# Side-chain requirements of a nanobody against an archaeal transcriptional regulator

The target is a transcriptional regulator from Archaea, possibly a single domain of it. The site comprises a helix near its C-terminus, rich in aromatic and aliphatic side chains, and a neighbouring strand.

Target sequence: MSPKTNNEMVFFQLLADKYSRAIMARTSVKECSALQLSRELNIPSTTVYRKLKILEDAELIQTVKTLIDHAGNEEKYYRCIIREVTVKFKEDGFLVSVKKLDYKDKFVILWKRLSKPEG

Starting nanobody (VHH) sequence: QVQLQESGGGLVQAGGSLRLSCAASGNIPRNNVMGWYRQAPGKERELVAGIITDGYALYADSVKGRFTISRDNAKNTVYLQMNSLKPEDTAVYYCAVIDLSGPDWLNADIYWGQGTQVTVSS

Structure prediction before any mutation:
Amino acid sequence: MSPKTNNEMVFFQLLADKYSRAIMARTSVKECSALQLSRELNIPSTTVYRKLKILEDAELIQTVKTLIDHAGNEEKYYRCIIREVTVKFKEDGFLVSVKKLDYKDKFVILWKRLSKPEG
Amino acid sequence: QVQLQESGGGLVQAGGSLRLSCAASGNIPRNNVMGWYRQAPGKERELVAGIITDGYALYADSVKGRFTISRDNAKNTVYLQMNSLKPEDTAVYYCAVIDLSGPDWLNADIYWGQGTQVTVSS
């Protein structure tokens, strides 16, 4: 029995992966760079960059700012944009529902960003 | 594409009250934040209060308990009731509308009013 959509298979693979779950969990509560995630989660940085690409392509996280230090190095910061994933098992297979951040969630996040001086 | 028309500013003694209004017109996004910023002389512009369409509101710590934001969705109008005013509240108050509808909502443009002066004398 083949999966109903490519998105469902990708979501199952990501949810089964402990590194992807850890990255999603940490970026749900704060904006993080790849290097911060590598250090804080004790995951090799090459693995973090690869997981971030897969997660962003799957629309589970989003780049939310890019900082450039005085040496010209670009550092992207990421945030998880999923509020909830629900998996249901039924007679005819699995159903995966994804709920992204809603309007009120976005307002709260934006409020925190806009309340800080950024120049 | 969004036009903002503010009213209600003025001169008031400390302890007094003012009510600001801002009517939005044009192509107003369905998912928006209406809000108020202020800028005092020599200070950076700061966010004062914001409100979404279901009435959920957030406030800067400096105004909590004294200011109340509300909106009338039928008129696309946001209000700021300012009570117990202090000289420190003296600023130009700007109405703002922010579009949360698009995928780029963290980098959404802010539509600004022209500002209304609030002066609180001691």

Structures are computed rather than measured, as is the verdict on whether each mutation helps, harms or leaves binding unchanged. Numbering is sequential along each chain and follows no antibody scheme.

Initially, all three CDRs gather around target Y103 and F107, framework L47 lies against target W111 and L114, and CDR3 extends to target Q62 and V64 on the strand. All mutations are in the binder, and each candidate is compared with its parent, the best design so far.

## 1. L58→I

By the model, L58→I leaves the nanobody about as likely to bind as before. Either isomer at this CDR2 position rests on target F107, V108 and W111, suggesting that the branch point matters little, although binder L47 loses contact with target L114. The starting design remains the parent.

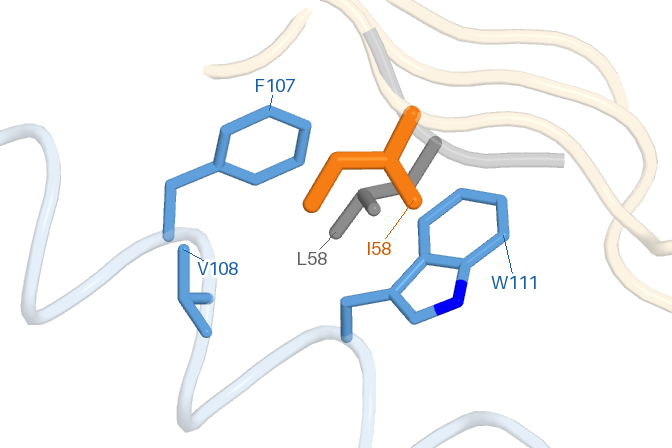
L58→I beside target F107, V108 and W111, with the old side chain gray, the new one orange and target residues blue. Only one of the repeated predictions is pictured each time, with dashes for its possible hydrogen bonds; the discussion ignores those that don't recur across predictions.

## 2. D104→N + N107→Q

The CDR3 pair D104→N + N107→Q makes binding more likely in the model. Previously these residues only graze target Q62 and R113, respectively. Now N104 lies against target V64 and K65 and hydrogen-bonds to the K65 backbone, while Q107 touches target K65 and bonds to the T66 backbone. Binder W105 also gains bonds to target Q62 and V64, though binder T53 loses one to target Y103.

An amide can donate a hydrogen bond where aspartate cannot, and glutamine reaches farther than asparagine, so either mutation may help the loop engage the strand. Both are carried forward.

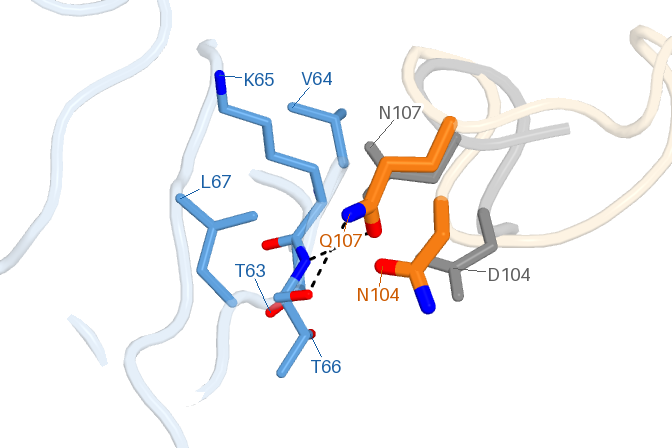
D104→N + N107→Q along target T63 to L67, with the old binder laid onto the new pose.

## 3. G50→W + Q107→N

With G50→W + Q107→N, the candidate is predicted to be less likely to bind. In CDR2, G50 scarcely reaches the helix, whereas tryptophan contacts target F107, L110, W111 and L114. The shortened N107 exchanges the strand for a hydrogen bond to target R113, and binder N104 loses its bond to the target K65 backbone. A looser hold on the strand may outweigh the added helix contact, but neither mutation is tested alone. The parent stays.

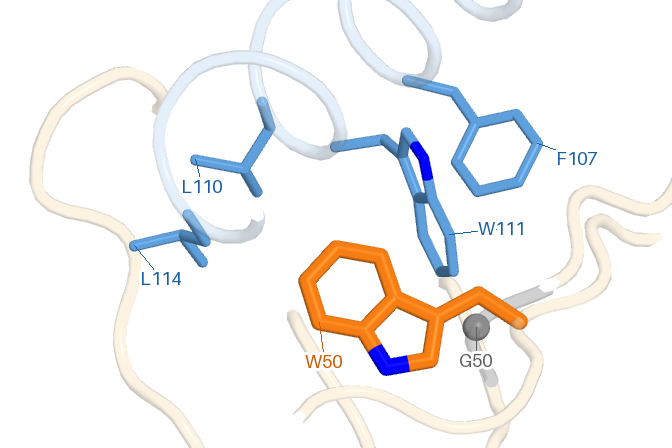
G50→W beside target F107, L110, W111 and L114.

## 4. P29→A + L58→N + L100→D

The model rates P29→A + L58→N + L100→D as more likely to bind. Position 29, in CDR1, has no stable target contact either way. N58 keeps target F107 and W111 but releases V108. In CDR3, D100 gives up the leucine's contacts with target K106 and F107, retains Y103 and L110, and adds a hydrogen bond to Y103. Binder I98 gains target L114, while binder T53 leaves target Y103.

A polar partner may suit that tyrosine, although the credit cannot be divided. All three mutations enter the parent.

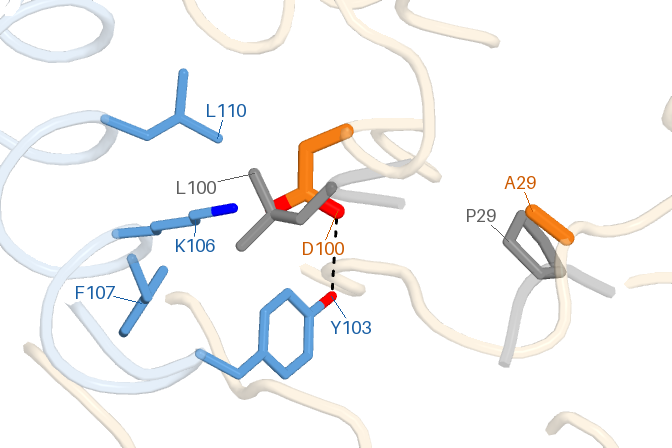
L100→D and P29→A, shown with target Y103, K106, F107 and L110.

## 5. G50→S

G50→S makes predicted binding far less likely. The glycine lightly touches target F107 and W111; with serine, the complex has no reliable arrangement from which to read contacts. A side chain here may disturb the local packing or backbone. Glycine is retained.

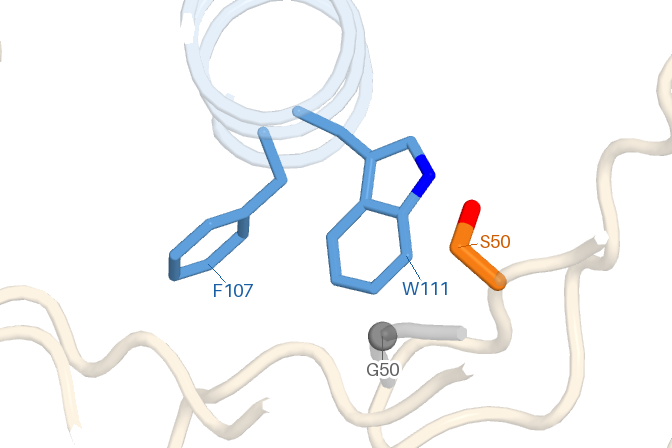
G50→S near target F107 and W111.

## 6. G50→D

The G50→D candidate is far less likely to bind, by the model, and cannot be placed on the target with confidence. A charge beside target F107 and W111 could be costly, but the serine result suggests that losing glycine matters in itself. The parent is unchanged.

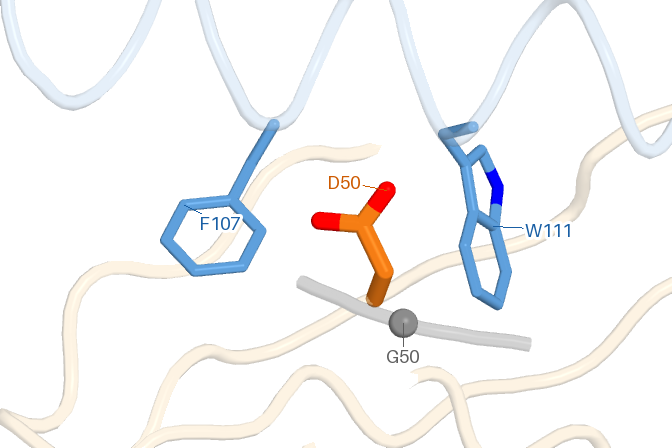
G50→D near target F107 and W111.

## 7. D109→P

After D109→P, the model finds binding more likely. Neither residue at this CDR3 position holds a steady contact with the target. Elsewhere, framework Y37 gains a hydrogen bond to the target L114 backbone, and binder L47 meets target S115. The backbone of binder L106 bonds to target R113, while its contact with target I109 lapses. Proline restricts the backbone and may favor a loop shape that fits the end of the helix, though removing the charge could also contribute. The mutation is carried forward.

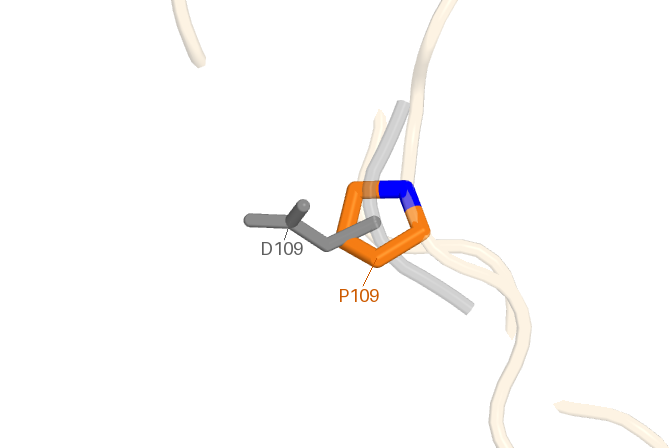
D109→P, with no target residue close enough to be drawn.

## 8. I51→L + Y59→D

Combining I51→L + Y59→D leaves the nanobody far less likely to bind in the model. The original CDR2 residues only brush target F107 and W111, respectively, and the variant has no dependable placement, so contacts do not explain the loss. One or both may support the shape of CDR2. Neither mutation is kept.

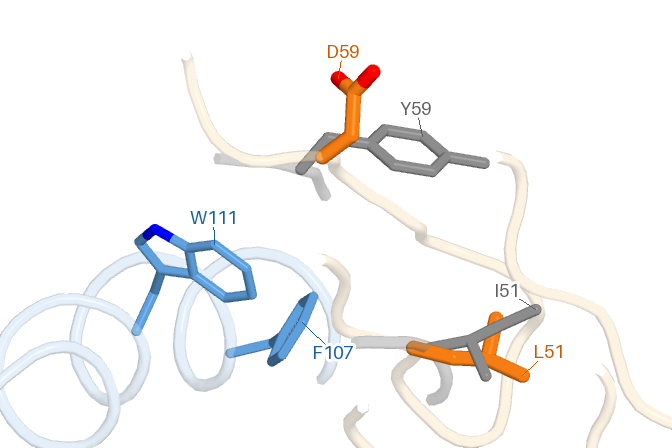
I51→L + Y59→D near target F107 and W111, with the variant laid onto the parent's pose.

## 9. G50→V

For G50→V, the predicted likelihood of binding falls sharply. Valine rests on target F107 and W111, which glycine hardly touches, while binder I52 loses target K104. These modest shifts do not explain so large a drop. Nor does bulk alone, since the tryptophan-containing candidate suffers less against its own parent; glycine's backbone freedom may matter. The parent stands.

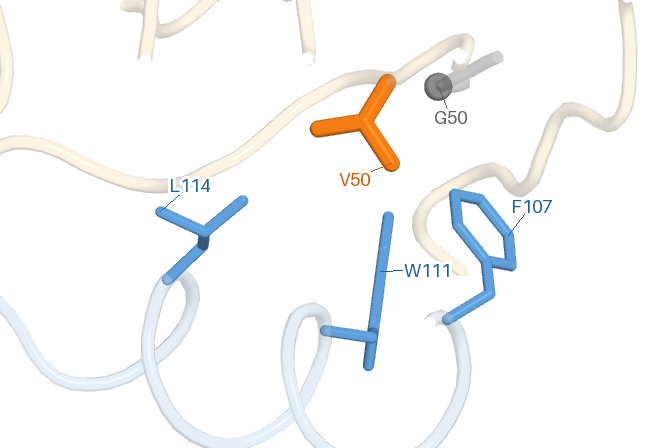
G50→V beside target F107, W111 and L114.

## 10. D100→L + W105→L + Q107→N

By the model, D100→L + W105→L + Q107→N is far less likely to bind. L100 regains target K106 and F107 but lacks the aspartate's bond to target Y103. L105 loses the tryptophan's backbone pairing with target V64 and its packing against V64 and I109. N107 makes no lasting contact, and binder N104 lets go of target V64 and K65. Withdrawal from much of the strand is a plausible cause, and the set is discarded.

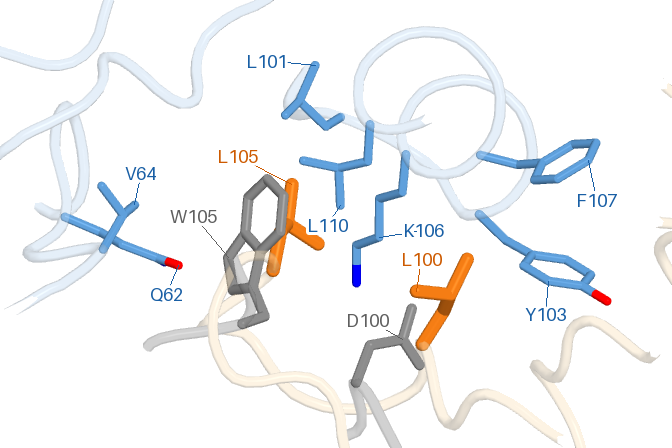
W105→L and D100→L among target Q62, V64, Y103, K106, F107 and L110.

## 11. I52→Y

Binding becomes far less likely with I52→Y, according to the model. The CDR2 isoleucine sits among target Y103, K104 and F107, whereas tyrosine yields no trustworthy complex. Its ring may fit poorly in a space suited to a compact, branched side chain. Isoleucine stays.

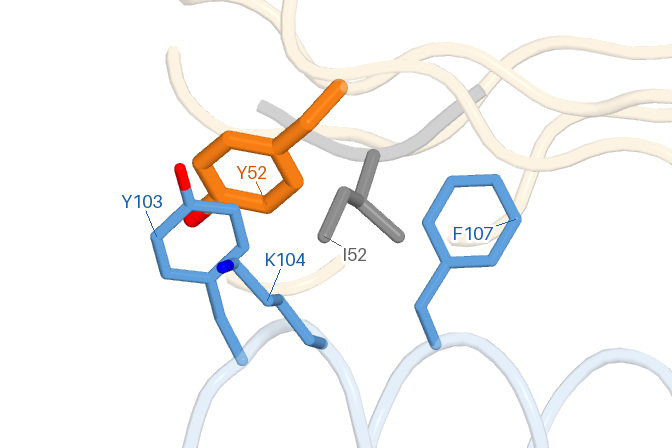
I52→Y beside target Y103, K104 and F107.

## 12. W105→L

On its own, W105→L gives a candidate predicted to be far less likely to bind. Tryptophan bridges the site, bonding to target Q62 and V64 on the strand while leaning on target K106 and I109 in the helix. The leucine variant finds no reliable orientation, plausibly because it lacks the indole's broad surface and hydrogen-bond donor. The parent keeps W105.

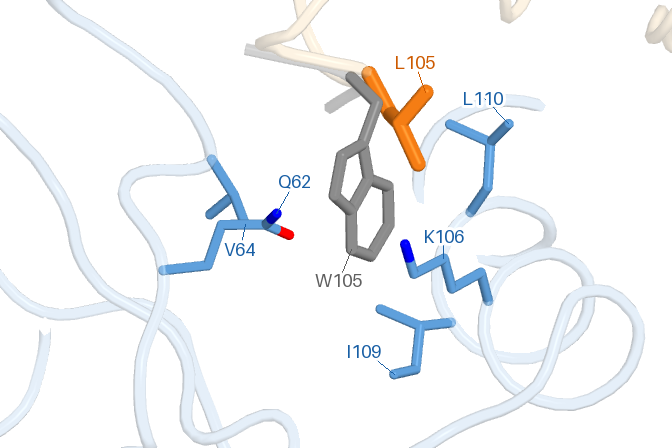
W105→L with target Q62, V64, K106, I109 and L110, the variant laid onto the parent's pose.

## 13. N104→G

N104→G lowers the modelled likelihood of binding. Asparagine lies against target V64 and K65 and bonds to K65 and T66; glycine offers only a backbone hydrogen bond with target T63. The amide therefore appears to help secure the strand, and it is retained.

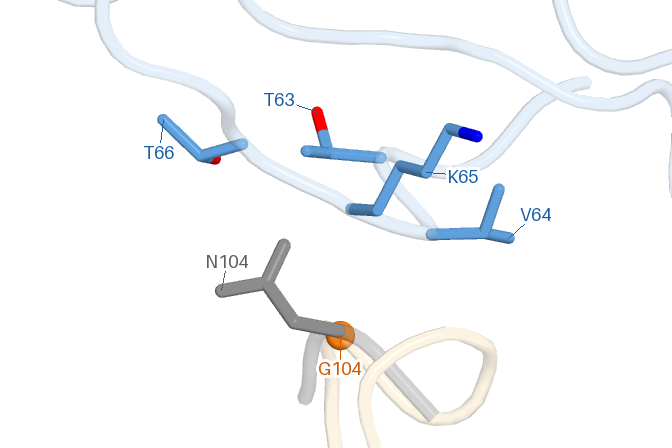
N104→G along target T63, V64, K65 and T66.

## 14. N104→S + A108→D

The model judges N104→S + A108→D far less likely to bind, and gives no confident arrangement. Serine may be too short to reproduce the asparagine's strand contacts. Aspartate may unsettle CDR3 where the A108 backbone bonds to target R113, despite the opposite charges. The effects cannot be separated, and neither mutation is adopted.

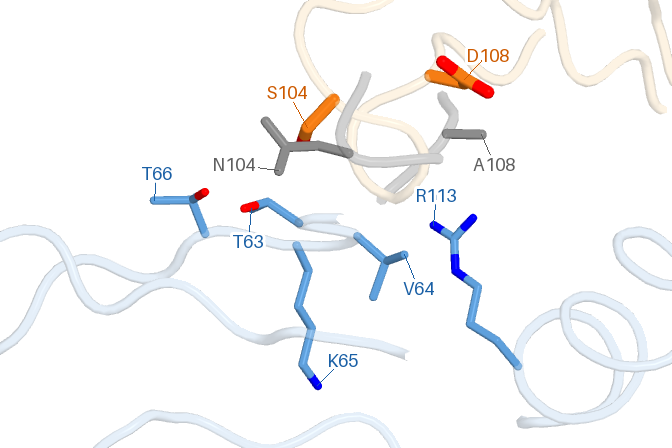
N104→S + A108→D near target T63 to T66 and R113, with the variant laid onto the parent's pose.

## 15. N31→D + N104→K + W105→L

With N31→D + N104→K + W105→L, predicted binding is far less likely. In the parent, N31 of CDR1 touches target Y103 while the other two residues hold the strand; the variant's placement is uncertain. W105→L is damaging alone, so little can be inferred about its companions. The parent remains.

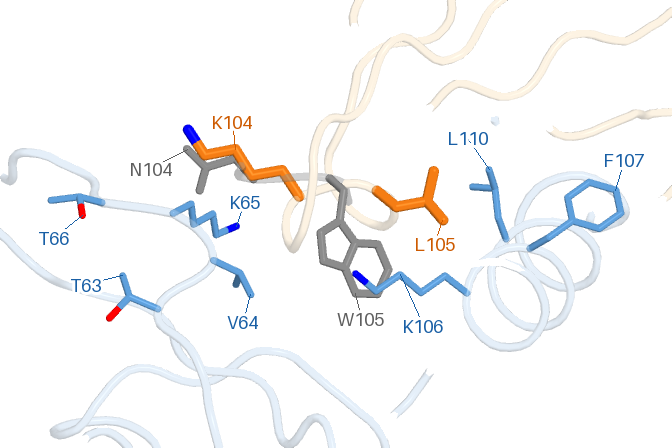
W105→L and N104→K with target T63 to T66, K106, F107 and L110.

## 16. I52→T + I110→E

The pair I52→T + I110→E is far less likely to bind, by the model. Threonine keeps target Y103 and F107 but loses K104, and glutamate in CDR3 abandons the isoleucine's contact with target L114. Hydrogen bonds from binder Y37 and D100 also disappear, despite some new CDR3 contacts. Polar replacements probably suit one or both hydrophobic patches poorly. Both isoleucines are kept.

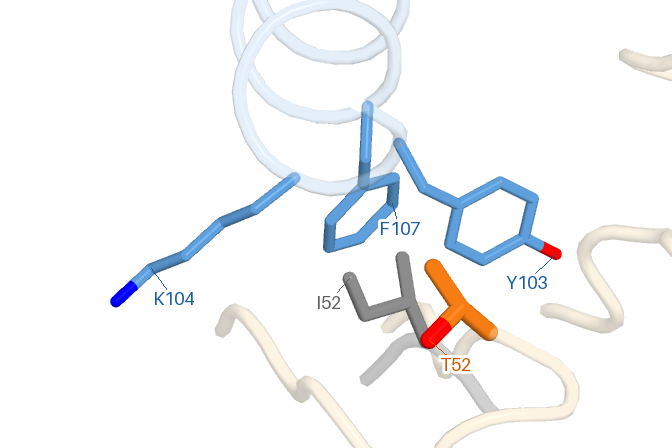
I52→T beside target Y103, K104 and F107.

## 17. I52→W

I52→W makes binding far less likely in the model. No dependable complex replaces the isoleucine's fit against target Y103, K104 and F107. Together with the tyrosine and threonine candidates, this suggests a preference for a medium-sized aliphatic side chain. The parent is retained.

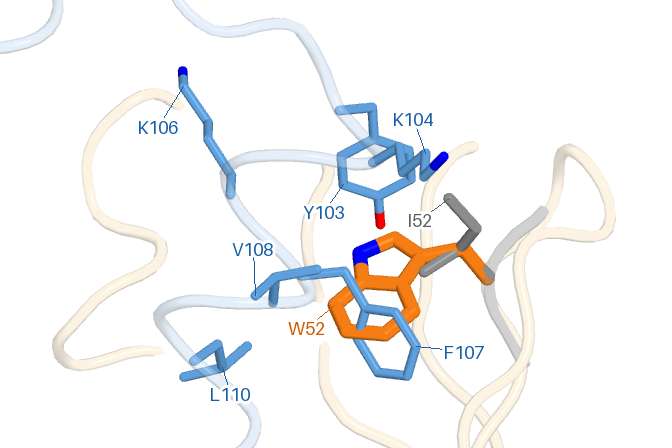
I52→W among target Y103, K104, F107 and neighbouring helix residues, with the variant laid onto the parent's pose.

## The resulting design and the target's preferences

The best design is candidate 7, carrying P29→A + L58→N + L100→D + D104→N + N107→Q + D109→P. By the model it is far more likely to bind than the start, with a moderately confident interface.

Final sequence: QVQLQESGGGLVQAGGSLRLSCAASGNIARNNVMGWYRQAPGKERELVAGIITDGYANYADSVKGRFTISRDNAKNTVYLQMNSLKPEDTAVYYCAVIDDSGPNWLQAPIYWGQGTQVTVSS

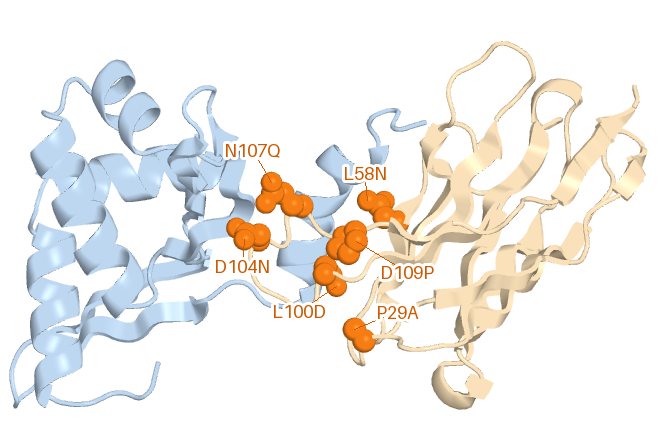
The final complex, with the target pale blue, the binder pale orange and side chains that differ from the start as orange spheres.

The predictions favor a binder that holds helix and strand together. Binder W105 spans the two, flanked by the amides N104 and Q107, which hydrogen-bond to the target backbone at K65 and T66. On the helix, they favor aliphatic I52 against target Y103 and F107, and glycine at binder position 50 beside target F107 and W111. Proline at binder position 109 appears to help indirectly. Polar D100 beside target Y103 and hydrophobic I110 against target L114 also belong to the preferred interface, although their evidence, like that for Q107, comes only from combined mutations.

Binder position 58 tolerates some variation. The changes to avoid, on these predictions, are a side chain at binder position 50, an aromatic ring at 52, leucine at 105, and shortening the CDR3 amides that reach the strand.